# Fitting an antibody to a greasy patch among charges

How do you grip a greasy patch surrounded by charge? On this largely helical site, leucines and valines lie among lysines and arginines. A binder has to cover the hydrocarbon while leaving each charge either water or a partner.

Our target is a DUF6922 domain-containing protein from the Microgenomates group: MANKLPRRFAKYFWDVDPKKIDLVVNDDYVIKRMLDLSETSGIKWLLKRYGVAKIKQVLRHSRGIKRKTAWFWMNVLNLPKEEIKCLRTPYQSTPFGV

We start from this antibody Fv: VH: QVQLQQWGAGLLKPSETLSLTCAVYGGSLRGNLWSWIRQPPGKGLEWIGEIDPGVGTRYNPSLKSRVTISVDTSKNQFSLKLSSVTAADTAVYYCARFPSGDGDGRDTNWGQGTLVTVSS VL: DVVMTQSPLSLPVTPGEPASISCRSSQSLLIIPGLSLLDWYLQKPGQSPQLLIYLEEDRASGVPDRFSGSGSGTDFTLKISRVEAEDVGVYYCMQSLNLRYTFGQGTKVEIK

Folding the sequences together gives this model.
């Protein structure tokens, strides 16, 4: 079904029931998780399902994407660092990283 | 599916400002990239710039000093202004959902085109 | 700027026969193994451009399977297995990796 997560990617979504993921409603969540954890076939599916424009938008604006993942995809997709919200922050607020 | 309808003045004098508007039907401006692309008569396609509503704009560096792309969310429209036009700006101008990488019938996501002629 | 170079620039065809268009980019368009940000557009006479192929080889919705794309990161090919009269127009390759986005010069396909 066009709005259901393919079963082969369910392994990346261990914290939810993957059958309840809606690809339209949960687009940001699916994109971030797949960019962080998936491999070539998953990335190809993601680009086909959502398009490069949507992927770039998620990288630019979305919160909660890991900095290492954002750096990797910023370089792969030739995005300016100043457009990437999570890479513009100078520090992380954590007990050990303050 | 998403359809784009565009309009604006087609005949300008040098130094005037080109102004075009594109209305989007069957979809929302937010969550998409919206571009202007031009094509001089008998020539190829040139990307002018894009707007990501609520995020920002990106422009072709060769045009950036003269280009403004903006949105009117209440009317579900986006627009192009190109200042200080010359004869070199004579072209058919298209609005589009662009670049597009999804498979959802996006071949209908270009406006019909507007010929803008800059007289001497 | 990424320069996109097409050949041939003019391609007269006979309906029912295959056609092939080449596109070369001045830089690699690969983002991961087997995936390039290279699209193909068709502009039919008097019409706006329409997307045919994206991500090097994937057909846009509604595009017949006689159209296929292939490539190697810098060299790309669009093939039409059997040309139909409705396929006439100008074909453009386009790269969406780098701003400014750029198109090839176009290949005019016409019935001879």

Nothing here is measured in a lab: every structure and every outcome is computed. Numbering runs sequentially along each chain. In each round, a script alters the best design so far, which I'll call the incumbent.

## Round 1: Light-chain L55→K

Light-chain L55 rests against target L47 and K48. The predicted effect of L55→K is that binding gets much weaker, so we keep the leucine. The variant has no reliable pose to inspect, but presumably a positive charge sits badly between a leucine and another lysine.

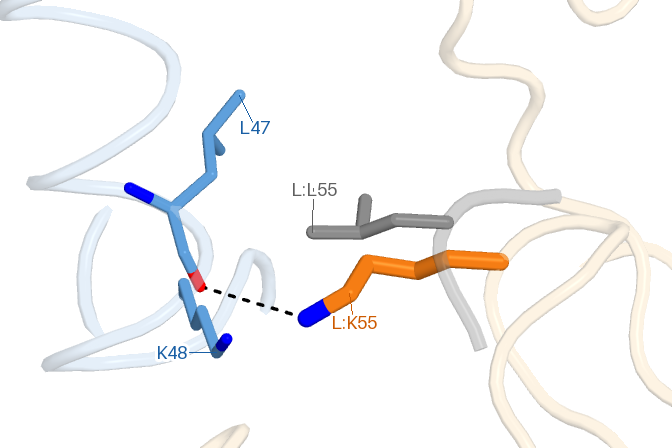
Light-chain L55→K, with the old side chain gray, the new one orange, and target L47 and K48 blue. In every panel, a dashed line is a polar contact in that particular model; the text follows the consensus of the predictions, so the two can differ.

## Round 2: Light-chain S96→T

Light-chain S96 hydrogen-bonds through its backbone to target K56. What S96→T does to predicted binding is essentially nothing, and the incumbent stays. Threonine makes the same bond, plausibly because that bond doesn't involve its side chain.

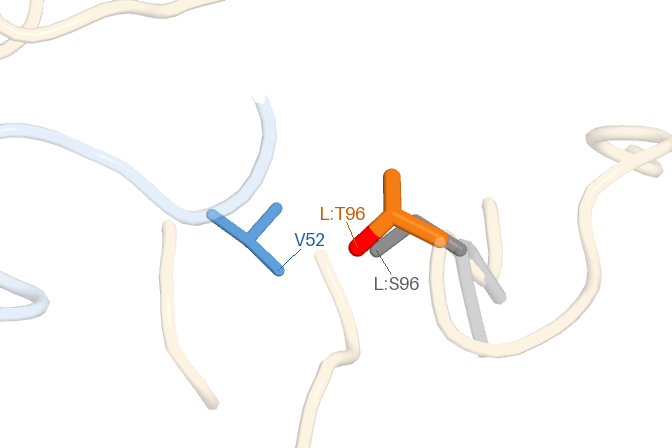
Light-chain S96→T beside target V52.

## Round 3: Heavy-chain E50→A

Heavy-chain E50 only grazes target R60. We try E50→A, and the computed verdict is a large loss, with no dependable pose. Such a faint contact hardly explains that, although opposite charges can attract across a gap. The glutamate stays.

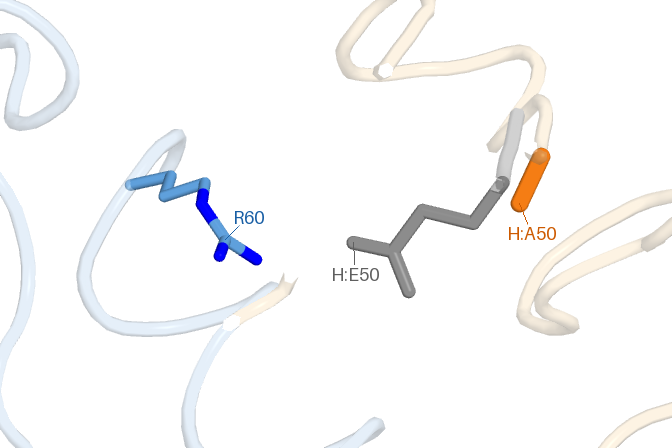
Heavy-chain E50→A near target R60.

## Round 4: Light-chain I32→R

Light-chain I32 nestles against target T40, I43 and W73. The predicted effect of I32→R is that binding gets weaker, so we pass it over.

Arginine hydrogen-bonds to T40 and still meets W73, but gives up I43. Elsewhere, light-chain I31 and N98 let go of target L77 and N78, respectively, while light-chain L37 reaches target L47 and light-chain D58 pairs with target K44. The new contacts apparently don't repay the lost ones.

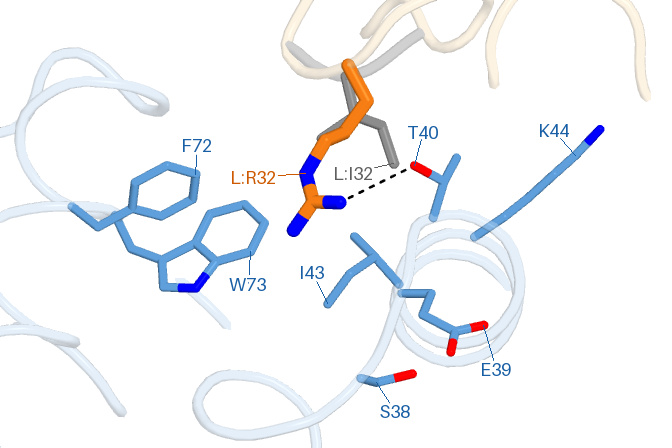
Light-chain I32→R among target T40, I43, W73 and their neighbours.

## Round 5: Heavy-chain R58→N and D102→W, light-chain I32→N

Heavy-chain R58 forms a salt bridge with target E83 and lies against target R60 despite their like charges. Heavy-chain D102 skims target K48, R49 and Y50, and light-chain I32 covers target T40, I43 and W73.

What R58→N, D102→W and I32→N together do to predicted binding is reduce it sharply. No trustworthy pose emerges, and we keep none of them. Losing a salt bridge or nonpolar packing could hurt, but we can't apportion the blame.

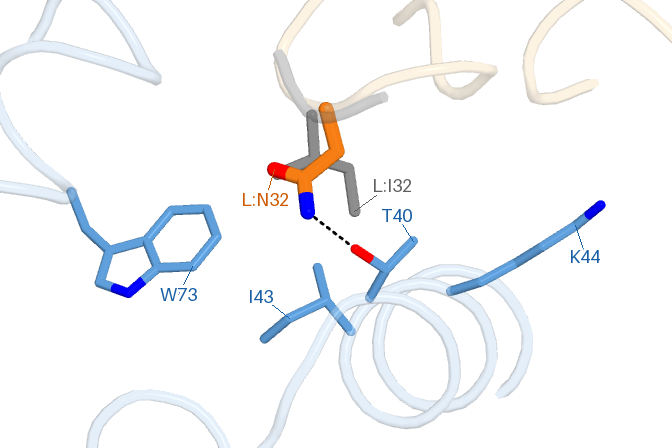
Light-chain I32→N with target T40, I43, K44 and W73.

## Round 6: Light-chain L35→K

Light-chain L35 leans on target K44 and L47. For L35→K, the computed verdict is a large loss, and the incumbent stands. The pose is uncertain, but I suspect the same trouble as in round 1: a positive charge replaces hydrocarbon right beside a target lysine.

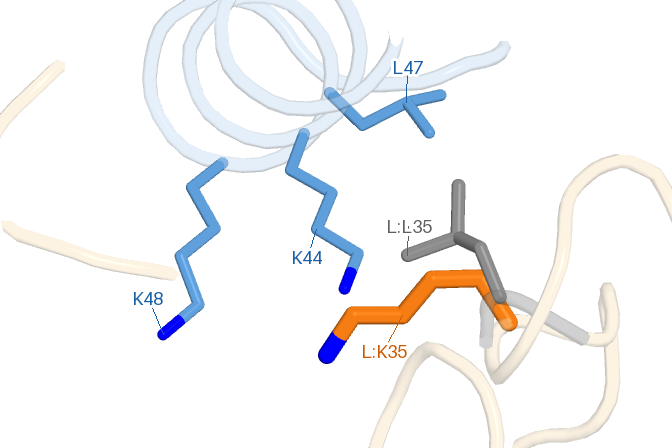
Light-chain L35→K beside target K44, L47 and K48.

## Round 7: Heavy-chain G54→Y

Heavy-chain G54, in the CDR-H2 loop, makes no consistent contact with the target. The expected effect of G54→Y is that binding gets stronger, and this variant becomes the incumbent.

The tyrosine lies against target Q57 and H61, and heavy-chain D52 gains a hydrogen bond to Q57. The broad ring probably helps by covering surface that glycine cannot reach.

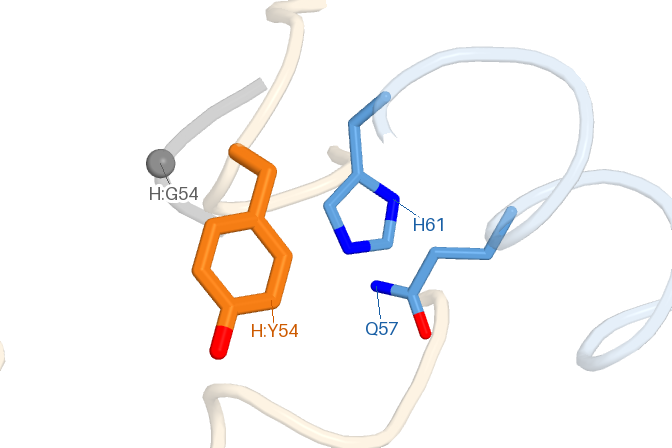
Heavy-chain G54→Y with target Q57 and H61.

## Round 8: Heavy-chain E50→S

In our new incumbent, heavy-chain E50 forms a salt bridge with target R60. What E50→S does to modelled binding is reduce it greatly, so we keep the glutamate. There is no convincing pose. Serine is polar but short and uncharged, which suggests that polarity alone isn't enough here.

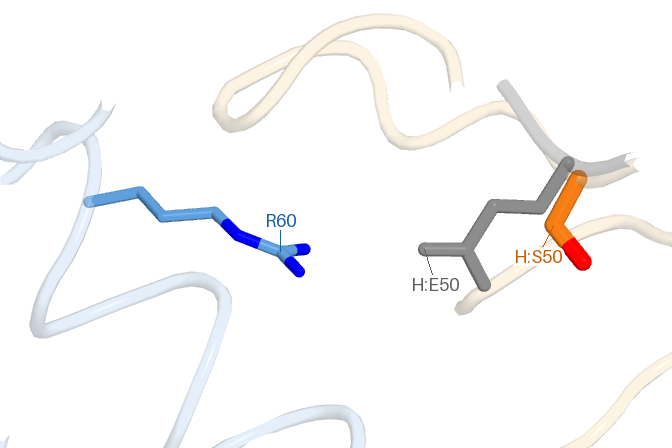
Heavy-chain E50→S near target R60, with the variant laid onto the earlier design's pose.

## Round 9: Heavy-chain R30→L, light-chain I31→V and L55→F

The backbone of heavy-chain R30 hydrogen-bonds to target Q57. Light-chain I31 touches target V76 and L77, while light-chain L55 touches target L47 and K48.

We try R30→L, I31→V and L55→F together. The predicted verdict is a large loss, with no settled pose, and we drop them all. Both light-chain positions remain hydrophobic, so shape may matter, but the heavy-chain change could equally be responsible.

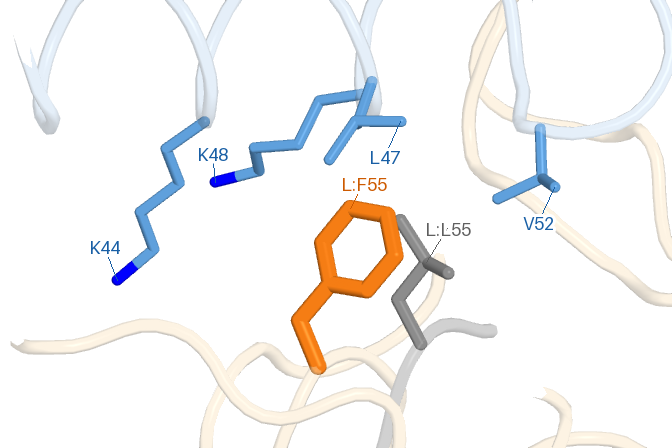
Light-chain L55→F among target K44, L47, K48 and V52.

## Round 10: Heavy-chain L33→F

Heavy-chain L33 sits on target A53. With L33→F, binding is expected to get weaker, so leucine stays. Phenylalanine still meets A53, but heavy-chain D52 loses its hydrogen bond to target Q57. Perhaps the bulkier ring disturbs the fit around it.

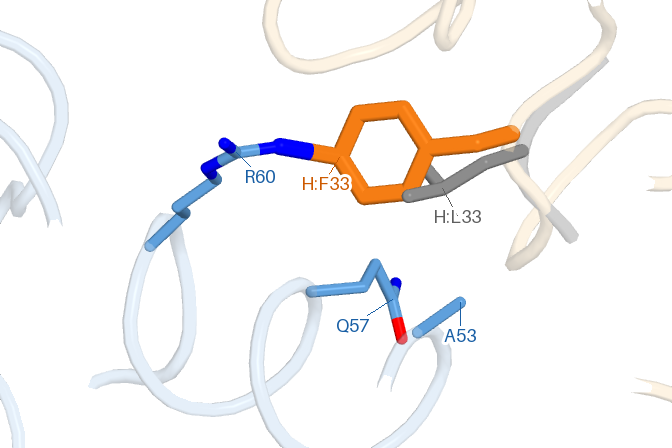
Heavy-chain L33→F with target A53, Q57 and R60.

## Round 11: Light-chain L99→R

Light-chain L99, in CDR-L3, rests on target P80. What L99→R does to predicted binding is reduce it, and the incumbent holds. Arginine still touches P80, so the contacts don't explain the loss. Repulsion from the target's nearby K56 and R60 is one possibility.

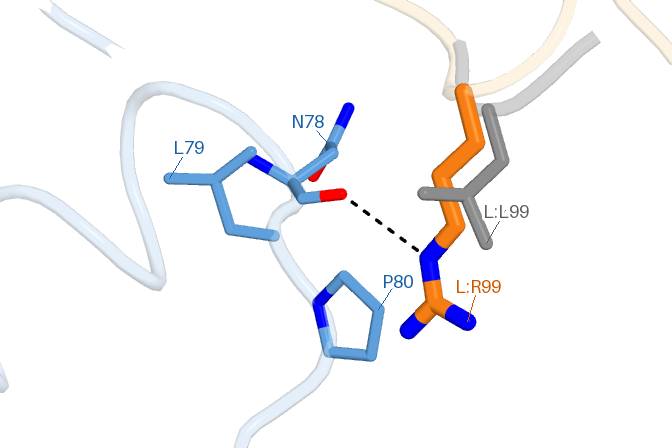
Light-chain L99→R beside target N78, L79 and P80.

## Round 12: Heavy-chain D52→K, light-chain Y54→L and L97→H

Heavy-chain D52 touches target Q57 and hydrogen-bonds to it. Light-chain Y54, a framework residue, lies on target G51 and hydrogen-bonds to the backbone of target V52. Light-chain L97 meets target L77.

For D52→K, Y54→L and L97→H combined, the computed verdict is a large loss, and none carries forward. Lost hydrogen bonds, added positive charge or poorer packing could contribute. Without a reliable pose or separate variants, we can't say which.

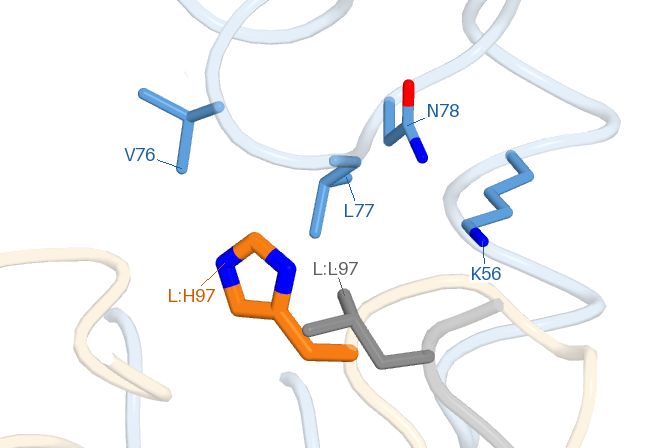
Light-chain L97→H with target K56, V76, L77 and N78.

## Round 13: Light-chain S96→V

Back to light-chain S96 and its backbone bond to target K56. The predicted effect of S96→V is that binding weakens, so serine stays.

Valine keeps the bond and adds contact with target V52, which leaves the loss unexplained. Since similarly shaped threonine is tolerated, this spot may dislike a wholly nonpolar side chain.

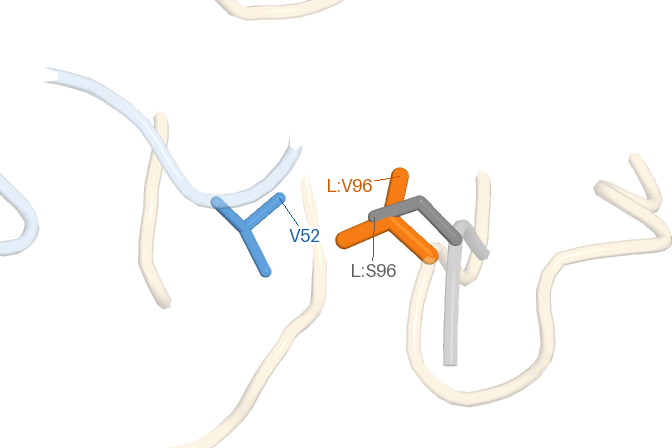
Light-chain S96→V beside target V52.

## Round 14: Heavy-chain E50→R

Heavy-chain E50 is paired with target R60. What E50→R does to predicted binding is cut it severely, and we discard it. No credible pose appears. Alanine, serine and arginine all fare badly here, so I infer that the negative charge is what counts.

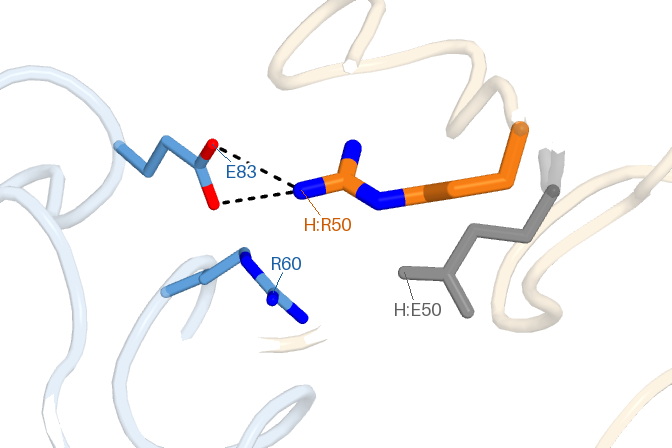
Heavy-chain E50→R near target R60 and E83.

## Round 15: Light-chain L99→D

Now we take light-chain L99, which touches target P80, and try L99→D. The computed verdict is a gain, and we have a new incumbent.

Aspartate forms salt bridges with target K56 and R60. These seem to outweigh both its closeness to the target's negative E83 and the loss of the bond between heavy-chain D52 and target Q57. A preference for negative charge would also account for arginine's result here.

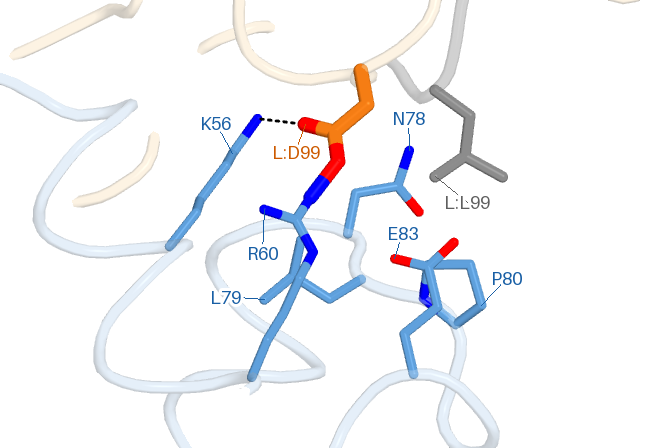
Light-chain L99→D among target K56, R60, P80 and E83.

## Round 16: Light-chain S96→K

Light-chain S96 still has its backbone bond to target K56. The expected effect of S96→K is that binding gets neither stronger nor weaker, so the incumbent remains.

Lysine touches target V52, the backbone bond disappears, and light-chain L55 loses contact with target K48. These shifts may cancel out. Unlike valine, lysine also has a polar tip, which might be why it is tolerated.

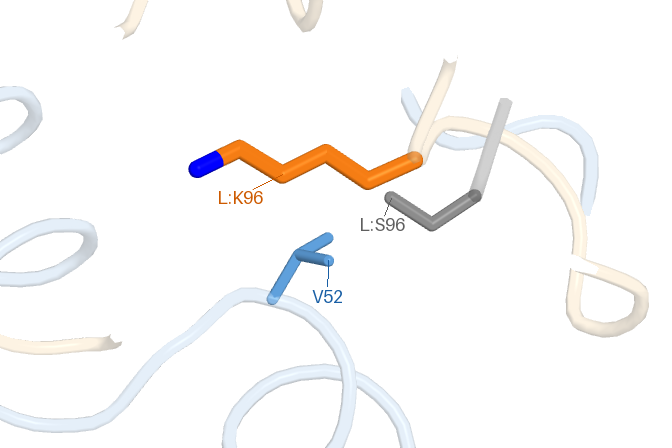
Light-chain S96→K beside target V52.

## Round 17: Light-chain L97→Y

Light-chain L97 now fits against target L77 and N78, and its backbone bonds to target K56. What L97→Y does to modelled binding is reduce it drastically, so we keep leucine. Tyrosine retains only the N78 contact. Its long, rigid ring probably can't sit where leucine does.

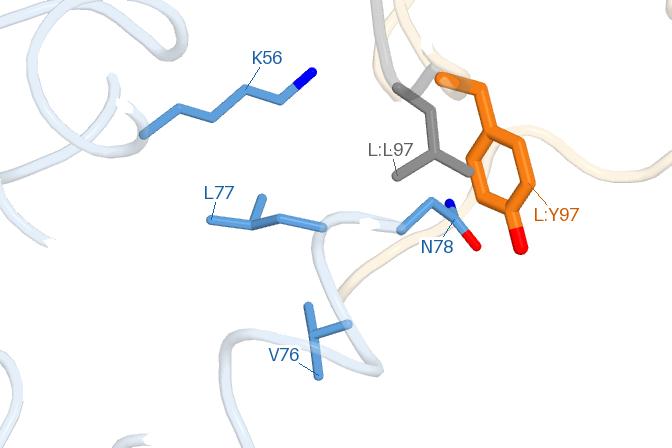
Light-chain L97→Y with target K56, V76, L77 and N78.

## Round 18: Heavy-chain D104→P, light-chain L35→I and D58→E

Heavy-chain D104 just brushes target K48. Light-chain L35 rests on target K44 and L47, and light-chain D58 lies against K48 and forms a salt bridge with it. We try D104→P, L35→I and D58→E together. The predicted verdict is a gain, and all three carry forward.

Proline meets target A2, and isoleucine preserves the leucine's contacts. Glutamate holds on to K48 and also bridges to K44, plausibly thanks to its longer reach. No single change can claim the credit.

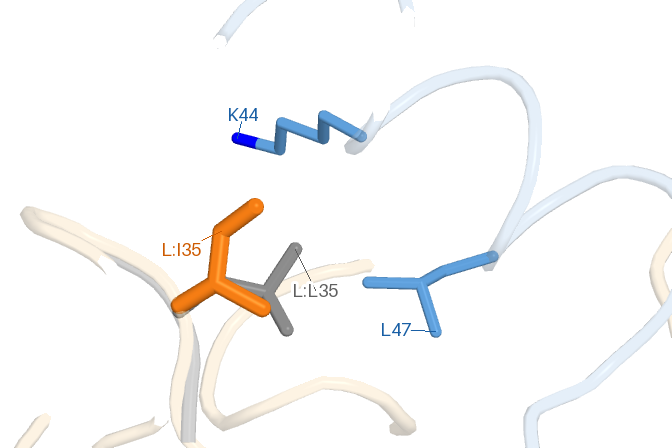
Light-chain L35→I beside target K44 and L47.

## What this target wants

The best design carries heavy-chain G54→Y and D104→P with light-chain L35→I, D58→E and L99→D. It is predicted to bind far better than the start, and its interface is modelled with confidence.

Here is its sequence: VH: QVQLQQWGAGLLKPSETLSLTCAVYGGSLRGNLWSWIRQPPGKGLEWIGEIDPYVGTRYNPSLKSRVTISVDTSKNQFSLKLSSVTAADTAVYYCARFPSGDGPGRDTNWGQGTLVTVSS VL: DVVMTQSPLSLPVTPGEPASISCRSSQSLLIIPGISLLDWYLQKPGQSPQLLIYLEEERASGVPDRFSGSGSGTDFTLKISRVEAEDVGVYYCMQSLNDRYTFGQGTKVEIK

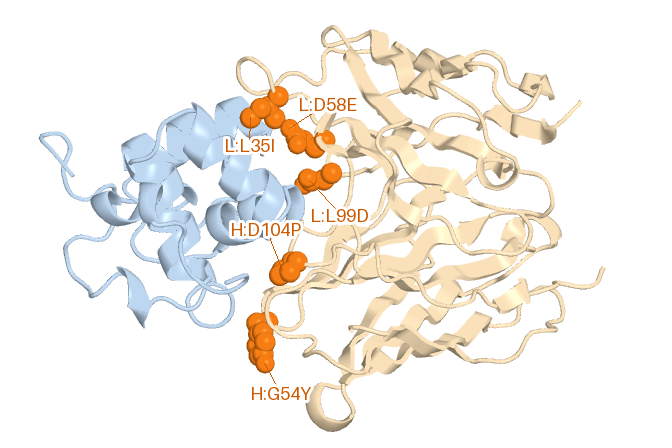
The whole final complex, with the target pale blue, the binder pale orange, and side chains that differ from the start as orange spheres.

So what should you take away? First, the predictions favor aliphatic side chains over the greasy patch. Light-chain I31, I32, I35, L55 and L97 cover target I43, L47, V76 and L77, while heavy-chain L33 covers target A53.

Second, they favor acids facing the target's positive charges: light-chain E57 and E58 by target K44 and K48, and heavy-chain E50 and light-chain D99 toward target R60. The target's acidic E83, in turn, pairs with heavy-chain R58.

Third, they favor tyrosine over glycine at heavy-chain position 54, near target Q57 and H61. Hold the exact contacts loosely, though. Neither that ring's packing nor the salt bridges of heavy-chain E50 and light-chain D99 stand out in the final model, so their case rests on the single-change rounds.

Finally, the predictions argue against removing the acid at heavy-chain 50, putting positive charge at light-chain 32, 35, 55 or 99, or trading leucine for an aromatic ring at heavy-chain 33 or light-chain 97. At light-chain 96 they accept serine, threonine or lysine, but not valine. On the whole, they favor well-fitted hydrocarbon on the patch, with acids placed to meet the lysines and arginines around it.